# Mutating a minibinder against a rhodanese-like protein

The target was a rhodanese-like domain-containing protein from a Saprospiraceae bacterium.

Target sequence: MFVRTFFYFLMAISLAFGFTQCSGQSKPVNVTELLAKKPGILIDVRTNDEWNSGHRPEALHYDWNSGDFQRATLKLDKSKTYYLYCAAGVRAGKAADYMKSMGFKNVVNLGGYSDLR

Starting minibinder: QRKKIKKAFEKLKKYLKAEGLEEDLDEVKKVYDKLYKDPSKKNKEDMFNVLVKVEQKHSGNPKLNQYFHAFIKVLDQ

The structures and binding effects described here, however plausible, were computed and not measured.

## Binder helices 3 and 4

The first variant of the starting design, which served as the parent, combined Gln56→Met, Gln66→Thr and Ile72→Tyr. Gln56, in binder helix 3, had rested against target Trp64 and hydrogen-bonded to both its side chain and its backbone. In helix 4, Gln66 had touched target Met102, and Ile72 had met target Gln70 and Leu74. Predicted affinity decreased sharply, and the variant could not be placed reliably on the target. Methionine lacks glutamine's hydrogen-bonding amide and tyrosine needs more room than isoleucine, but the loss could not be assigned to any one mutation.

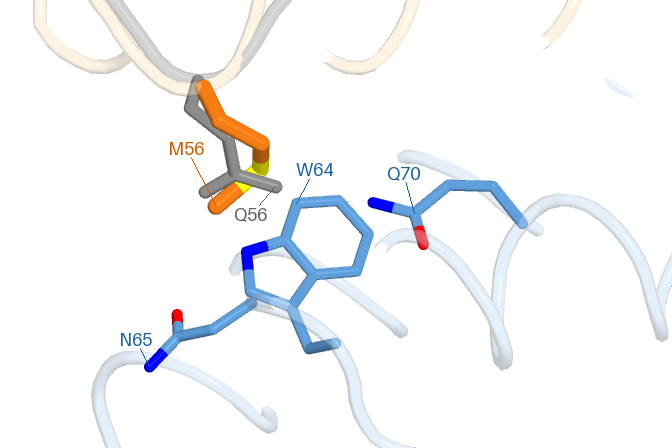
Gln56→Met beside target Trp64, Asn65 and Gln70, with the old side chain gray, the new one orange and target residues blue. Here and below, any dashes link polar atoms that lie close in one sampled model; the text goes by what most predictions agree on, which may be fewer bonds.

Asp76→Glu lengthened an acidic side chain near the end of helix 4, where it had leaned on target Leu74. This variant ranked lower than the parent. Glu76 kept Leu74 and reached target Arg71, forming a salt bridge, and binder Gln56 gained a hydrogen bond to the backbone of target Asn65. However, binder Glu55 lost its hydrogen bond to target Gln70, Gln56 lost its bond to the Trp64 side chain, and binder His69 no longer nestled against target Tyr98. The new salt bridge may have come at the price of a poorer fit elsewhere.

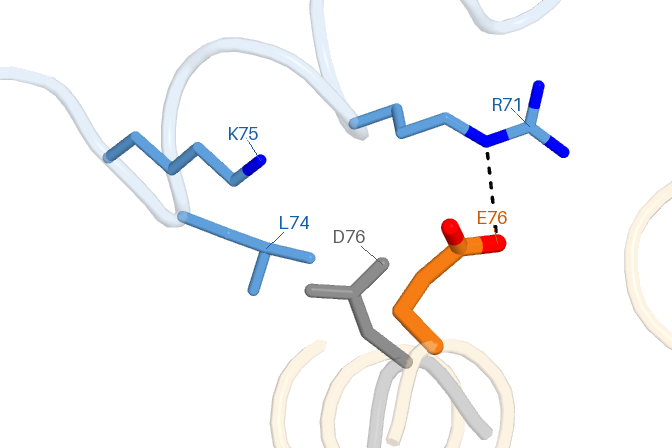
Asp76→Glu with target Arg71, Leu74 and Lys75.

Next came Gln56→Lys, Phe68→Trp and Lys73→Glu together. Besides Gln56 at target Trp64, these altered two helix 4 residues: Phe68, which had lain against target Gln70 and Tyr98, and Lys73, which had touched target Leu74. The combination was expected to reduce affinity greatly and gave no trustworthy complex. An added positive charge, a larger ring and a charge reversal were all possible causes.

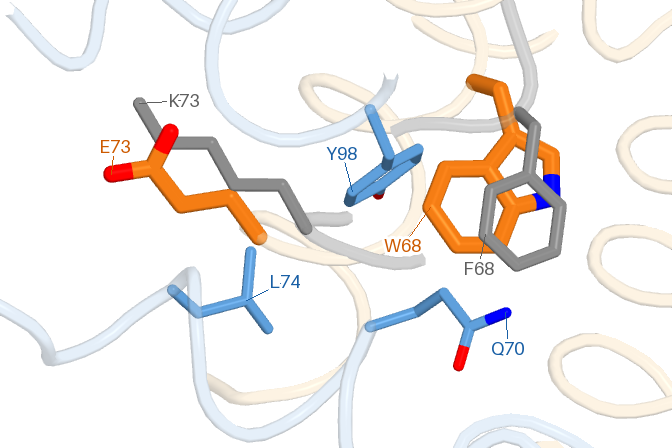
Phe68→Trp and Lys73→Glu with target Gln70, Leu74 and Tyr98.

Glu55→Gln, Phe68→Tyr and Ile72→Glu changed three binder neighbors of target Gln70. Glu55, in helix 3, had hydrogen-bonded to it and touched target Trp64, while Phe68 and Ile72 had offered it nonpolar surface. Predicted affinity was far lower, and the binding mode became uncertain. Placing a hydroxyl and a carboxylate where there had been only hydrocarbon may have been costly, because polar groups give up water when buried and need partners in return.

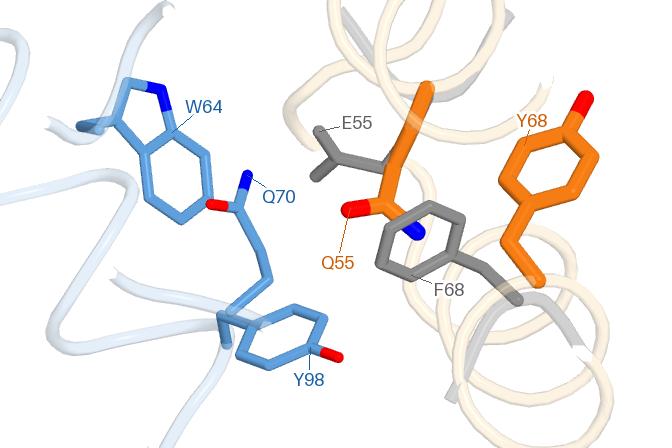
Glu55→Gln and Phe68→Tyr near target Trp64, Gln70 and Tyr98, with the variant laid onto the parent's pose.

## The surface around target Tyr98

Phe68→Trp was then made alone, enlarging the binder ring that had sat against target Gln70 and Tyr98. It was predicted to weaken binding severely, and no dependable arrangement of the two chains emerged. The double ring of tryptophan probably did not fit the space that phenylalanine had occupied. This mutation could by itself have accounted for the earlier result with Gln56→Lys and Lys73→Glu, so the effects of those two remained unknown.

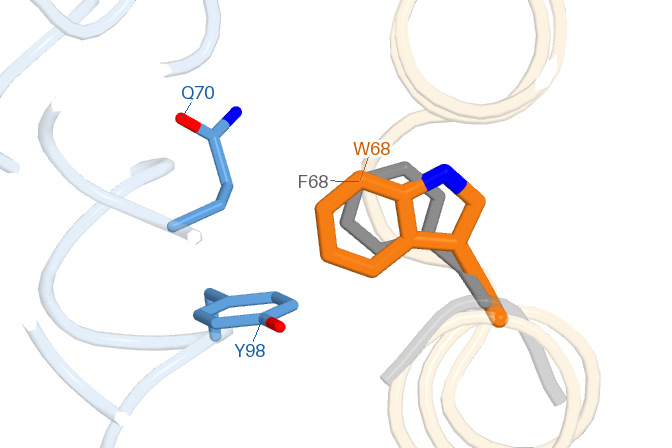
Phe68→Trp with target Gln70 and Tyr98.

Asn65→Phe put an aromatic ring early in binder helix 4, where asparagine had touched target Tyr98. The variant ranked far lower, with no credible bound structure. Aromatic rings often pair well, but this position may have lacked the room, or may have needed a small polar group facing the target helix.

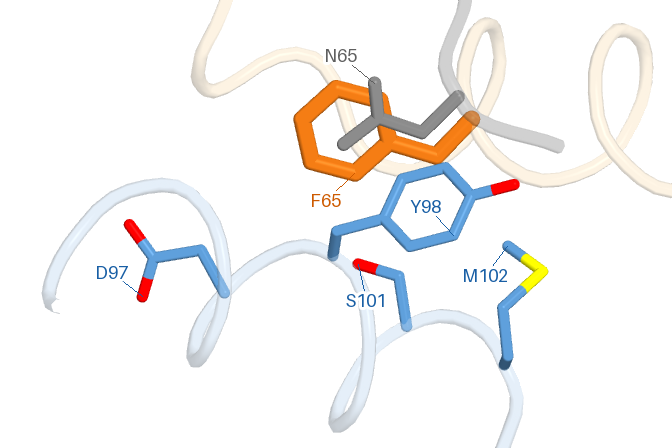
Asn65→Phe with target Asp97, Tyr98, Ser101 and Met102.

## Binder helix 3 and its neighboring helix

Glu55→Arg reversed the charge of the binder residue that had touched target Trp64 and hydrogen-bonded to target Gln70. Predicted affinity decreased. Arg55 lay against target Leu60 instead, binder Gln56 lost its packing and side-chain hydrogen bond with Trp64, and binder His69 lost its packing with target Tyr98. The long, positive side chain seemed to suit the original site poorly, and the binder apparently shifted as a result.

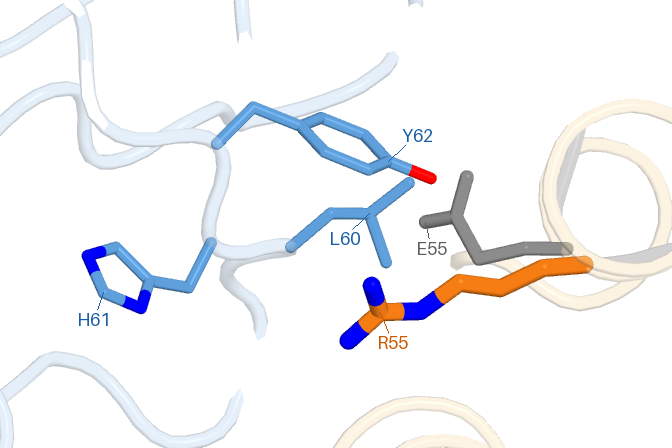
Glu55→Arg near target Leu60, His61 and Tyr62, with the old binder laid onto the new pose.

At the same position, Glu55→Met exchanged the acid beside target Trp64 and Gln70 for a flexible, uncharged chain. This mutation was expected to enhance affinity, and the variant became the parent. Met55 lay against both target residues, although the hydrogen bond to Gln70 was gone. A neutral side chain was probably easier to bury beside the tryptophan ring than a charged one, an interpretation that also fitted the arginine result.

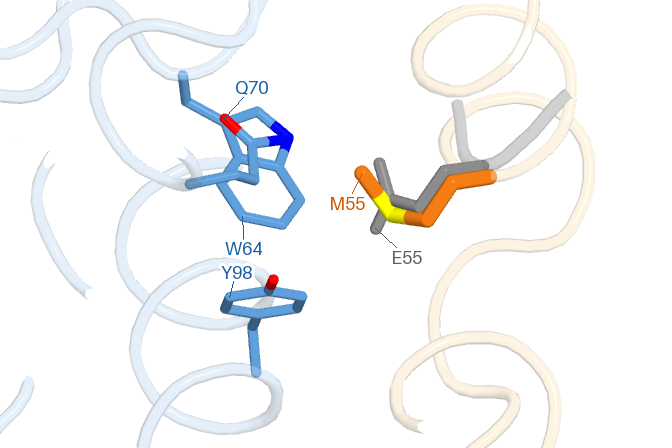
Glu55→Met with target Trp64, Gln70 and Tyr98.

One helical turn away, Val52→Ala trimmed a binder side chain that had covered target Gly67. Predicted affinity was much lower. Ala52 only grazed target Ser66 and Gly67, and a new hydrogen bond from binder Ser59 to target Lys94 did not compensate. Because glycine has no side chain, a partner must supply the bulk to reach its backbone, and alanine was probably too short.

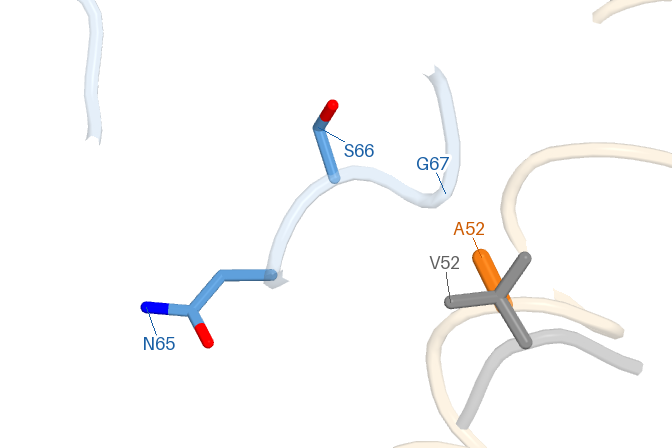
Val52→Ala with target Asn65, Ser66 and Gly67.

Glu22→Gly removed a side chain in binder helix 2 that had made no lasting contact with the target. The variant ranked about the same, so the parent was kept. Gly22 also stayed out of the interface, which likely explained the indifference, although glycine can make a helix less stable.

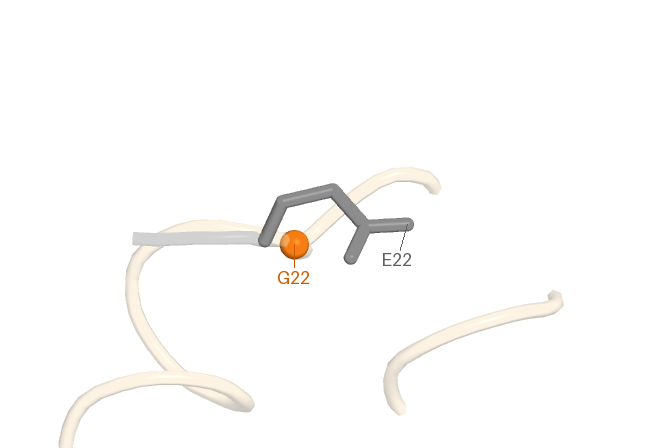
Glu22→Gly, with no target residue close enough to be drawn.

Back in helix 3, Phe48→Leu replaced the ring that had rested on target Gly67 and Arg71 with a branched hydrocarbon. The change was predicted to weaken binding greatly, and the binder no longer had a well-defined place on the target. Hydrophobicity alone seemed insufficient here. A broad, flat ring can cover exposed glycine backbone and lie along an arginine side chain in a way that leucine cannot.

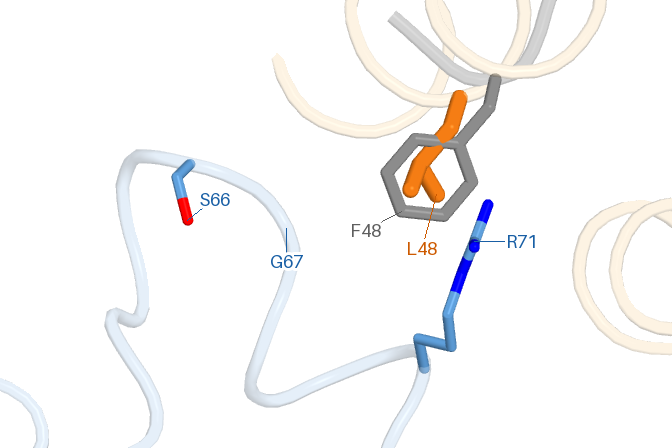
Phe48→Leu with target Ser66, Gly67 and Arg71.

Phe48→His, Met55→Phe and Phe68→Val redistributed the binder's rings. Phe48 had covered target Gly67 and Arg71, Met55 had met target Trp64 and Gln70, and Phe68 had been the starting design's neighbor to target Gln70 and Tyr98. Predicted affinity decreased steeply, leaving the complex too uncertain to interpret. Both phenylalanine positions had already proved sensitive to single mutations, so this variant said little about a ring at position 55.

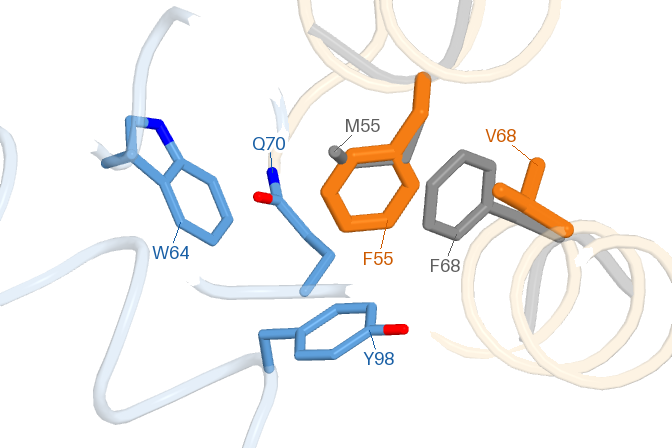
Met55→Phe and Phe68→Val near target Trp64, Gln70 and Tyr98, with the variant laid onto the parent's pose.

Phe48→Asn, Gln66→Ile and Phe68→Ser put small polar residues in place of the same two rings and altered the glutamine beside target Met102. This variant ranked far below the parent and lacked a convincing docked structure. Stripping nonpolar surface from the regions facing target Gly67 and Tyr98 was a likely cause, though the share of each mutation was unknown.

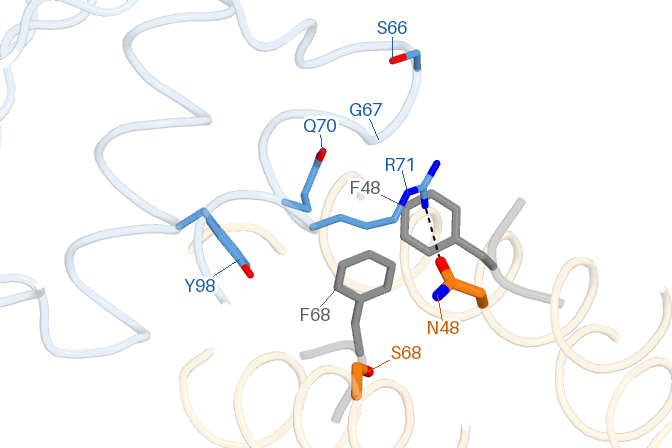
Phe48→Asn and Phe68→Ser with target Ser66, Gly67, Gln70, Arg71 and Tyr98.

## Around target Trp64, Gln70 and Met102

Gln56→Asp shortened the binder residue that had leaned on target Trp64 and hydrogen-bonded to its ring and backbone, and gave it a negative charge. Predicted affinity increased, making this variant the new parent. Asp56 gave up the packing and the backbone bond, but kept a hydrogen bond to the Trp64 side chain and formed a salt bridge with target Lys94. The carboxylate probably suited this spot because it could accept a bond from the ring NH while pairing with a nearby positive charge.

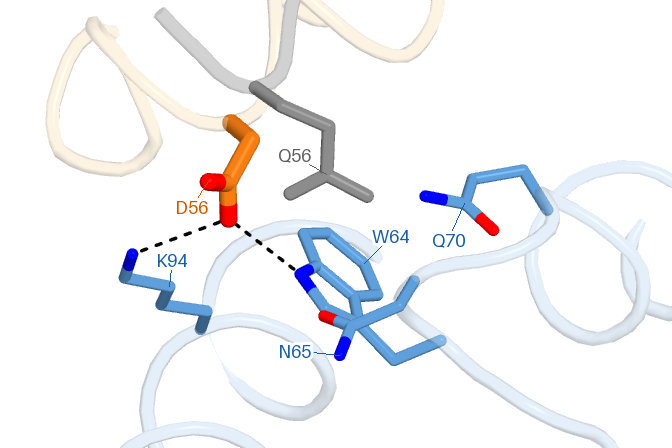
Gln56→Asp with target Trp64, Asn65, Gln70 and Lys94.

Ile72→Phe enlarged a helix 4 residue that, in this parent, only brushed target Gln70, Leu74 and Tyr98. The mutation was expected to reduce affinity. Phe72 nevertheless pressed against all of them, and binder Val52 gained contact with Gln70. The contacts did not explain the loss, although strain from fitting the ring was possible. A fuller interface was not necessarily a more favorable one.

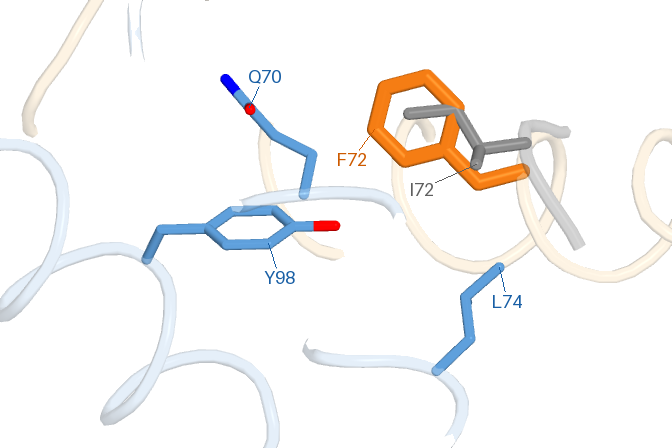
Ile72→Phe with target Gln70, Leu74 and Tyr98.

Asn49→Arg placed a long, positive side chain in binder helix 3, where asparagine had just skimmed target Ser66. Predicted affinity was essentially unchanged, and the mutation was not carried forward. Arg49 found no consistent partner on the target, suggesting that this position lay at the rim and contributed little with either residue.

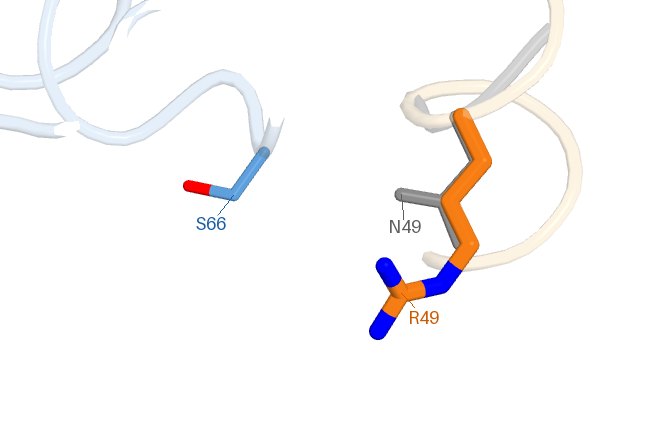
Asn49→Arg with target Ser66.

Asp56→Tyr substituted a large aromatic residue for the binder acid that had linked target Trp64 and Lys94. Predicted affinity was far lower. Tyr56 lay against target Trp64 and Asn65, but the hydrogen bond and salt bridge were gone, and binder Asn65 lost its contact with target Ser101. Nonpolar contact apparently could not replace the polar pairing that aspartate had provided.

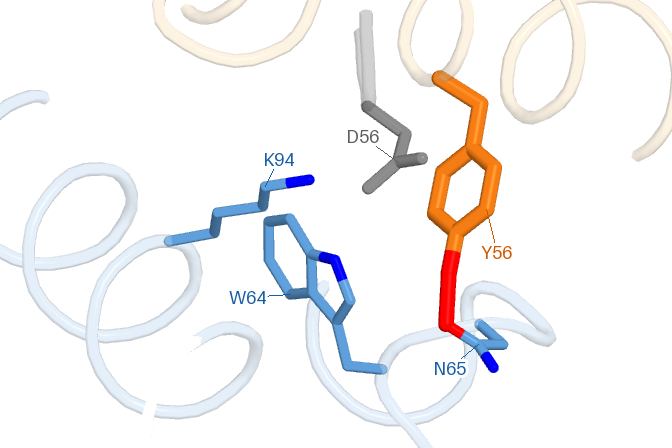
Asp56→Tyr with target Trp64, Asn65 and Lys94.

Gln66→Arg changed a helix 4 residue that, in this parent, had touched target Met102 and hydrogen-bonded to the backbone of target Ser101. The variant ranked roughly level with the parent, which was retained. Arg66 lost the hydrogen bond but stayed against Met102. That bond therefore seemed dispensable, and the hydrocarbon stem of either residue may have been enough.

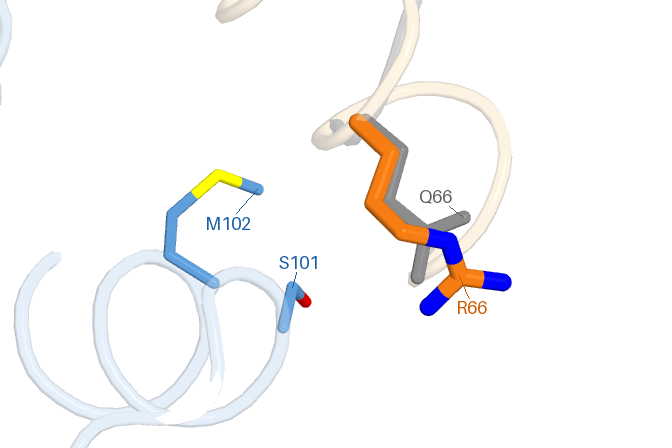
Gln66→Arg with target Ser101 and Met102.

Leu25→Ala, Met55→Asn and Asp76→Glu were introduced together. Leu25, in binder helix 2, had stayed clear of the target, Met55 had by then settled against target Gln70 and Tyr98, and Asp76 had touched target Leu74. The combination was predicted to strengthen binding, and all three mutations were kept. Ala25 remained outside the interface. Asn55 hydrogen-bonded to Gln70 and touched Tyr98, while Glu76 kept Leu74 and formed a salt bridge with target Arg71. Elsewhere, binder Ser59 gained contact with target Trp64, and binder Glu45 lost its own salt bridge to Arg71. Asparagine may have helped by restoring a hydrogen bond without a charge, but no mutation could be credited separately. Asp76→Glu alone had ranked lower in the starting design, so its effect either depended on context or was outweighed here.

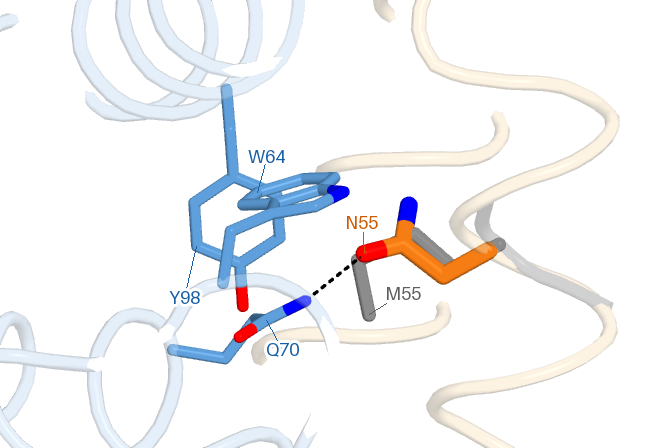
Met55→Asn with target Trp64, Gln70 and Tyr98.

## What this target wants from a binder

That last variant was the best design overall. It differed from the start by Leu25→Ala, Glu55→Asn, Gln56→Asp and Asp76→Glu, ranked far higher, and had a confidently modelled interface.

Final minibinder: QRKKIKKAFEKLKKYLKAEGLEEDADEVKKVYDKLYKDPSKKNKEDMFNVLVKVNDKHSGNPKLNQYFHAFIKVLEQ

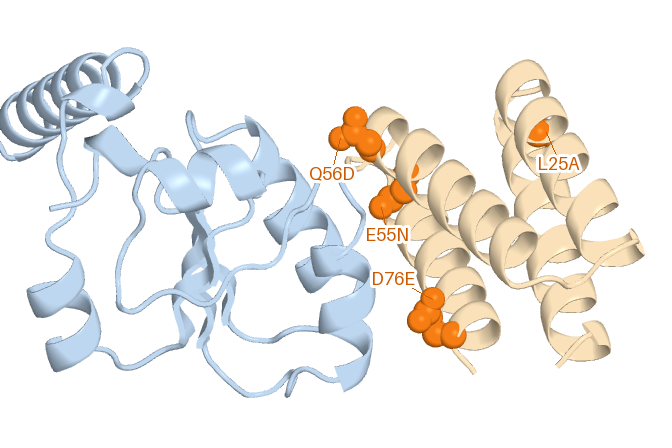
The whole final complex, with the target pale blue, the binder pale orange and the side chains that differ from the start shown as orange spheres.

On binder helix 3, the predictions favored a flat aromatic ring at position 48 over target Gly67 and Arg71, and valine's bulk at 52 over Gly67. Position 55 did best with an uncharged residue beside target Gln70, either methionine or, in combination, asparagine. Position 56 favored a short acid that could join target Trp64 and Lys94.

On helix 4, they favored keeping the small, polar Asn65, which in the final model touched target Tyr98 and hydrogen-bonded to target Ser101. They also favored Phe68, although it was not among the final design's main contacts. Binder His69 lay against target Thr73, Leu74, Tyr98 and Met102 and hydrogen-bonded to Tyr98. It looked central but was never mutated. Binder Lys73 and Glu76 covered target Leu74, with Glu76 also pairing with Arg71, though the value of that bridge remained uncertain. Binder positions 22, 49 and 66 tolerated the single mutations tried.

The predictions argued against leucine at binder position 48, alanine at 52, arginine at 55, and added aromatic bulk at 56, 65, 68 or 72. They favored side chains matched in size, shape and charge to the target surface over those that simply touched more of it.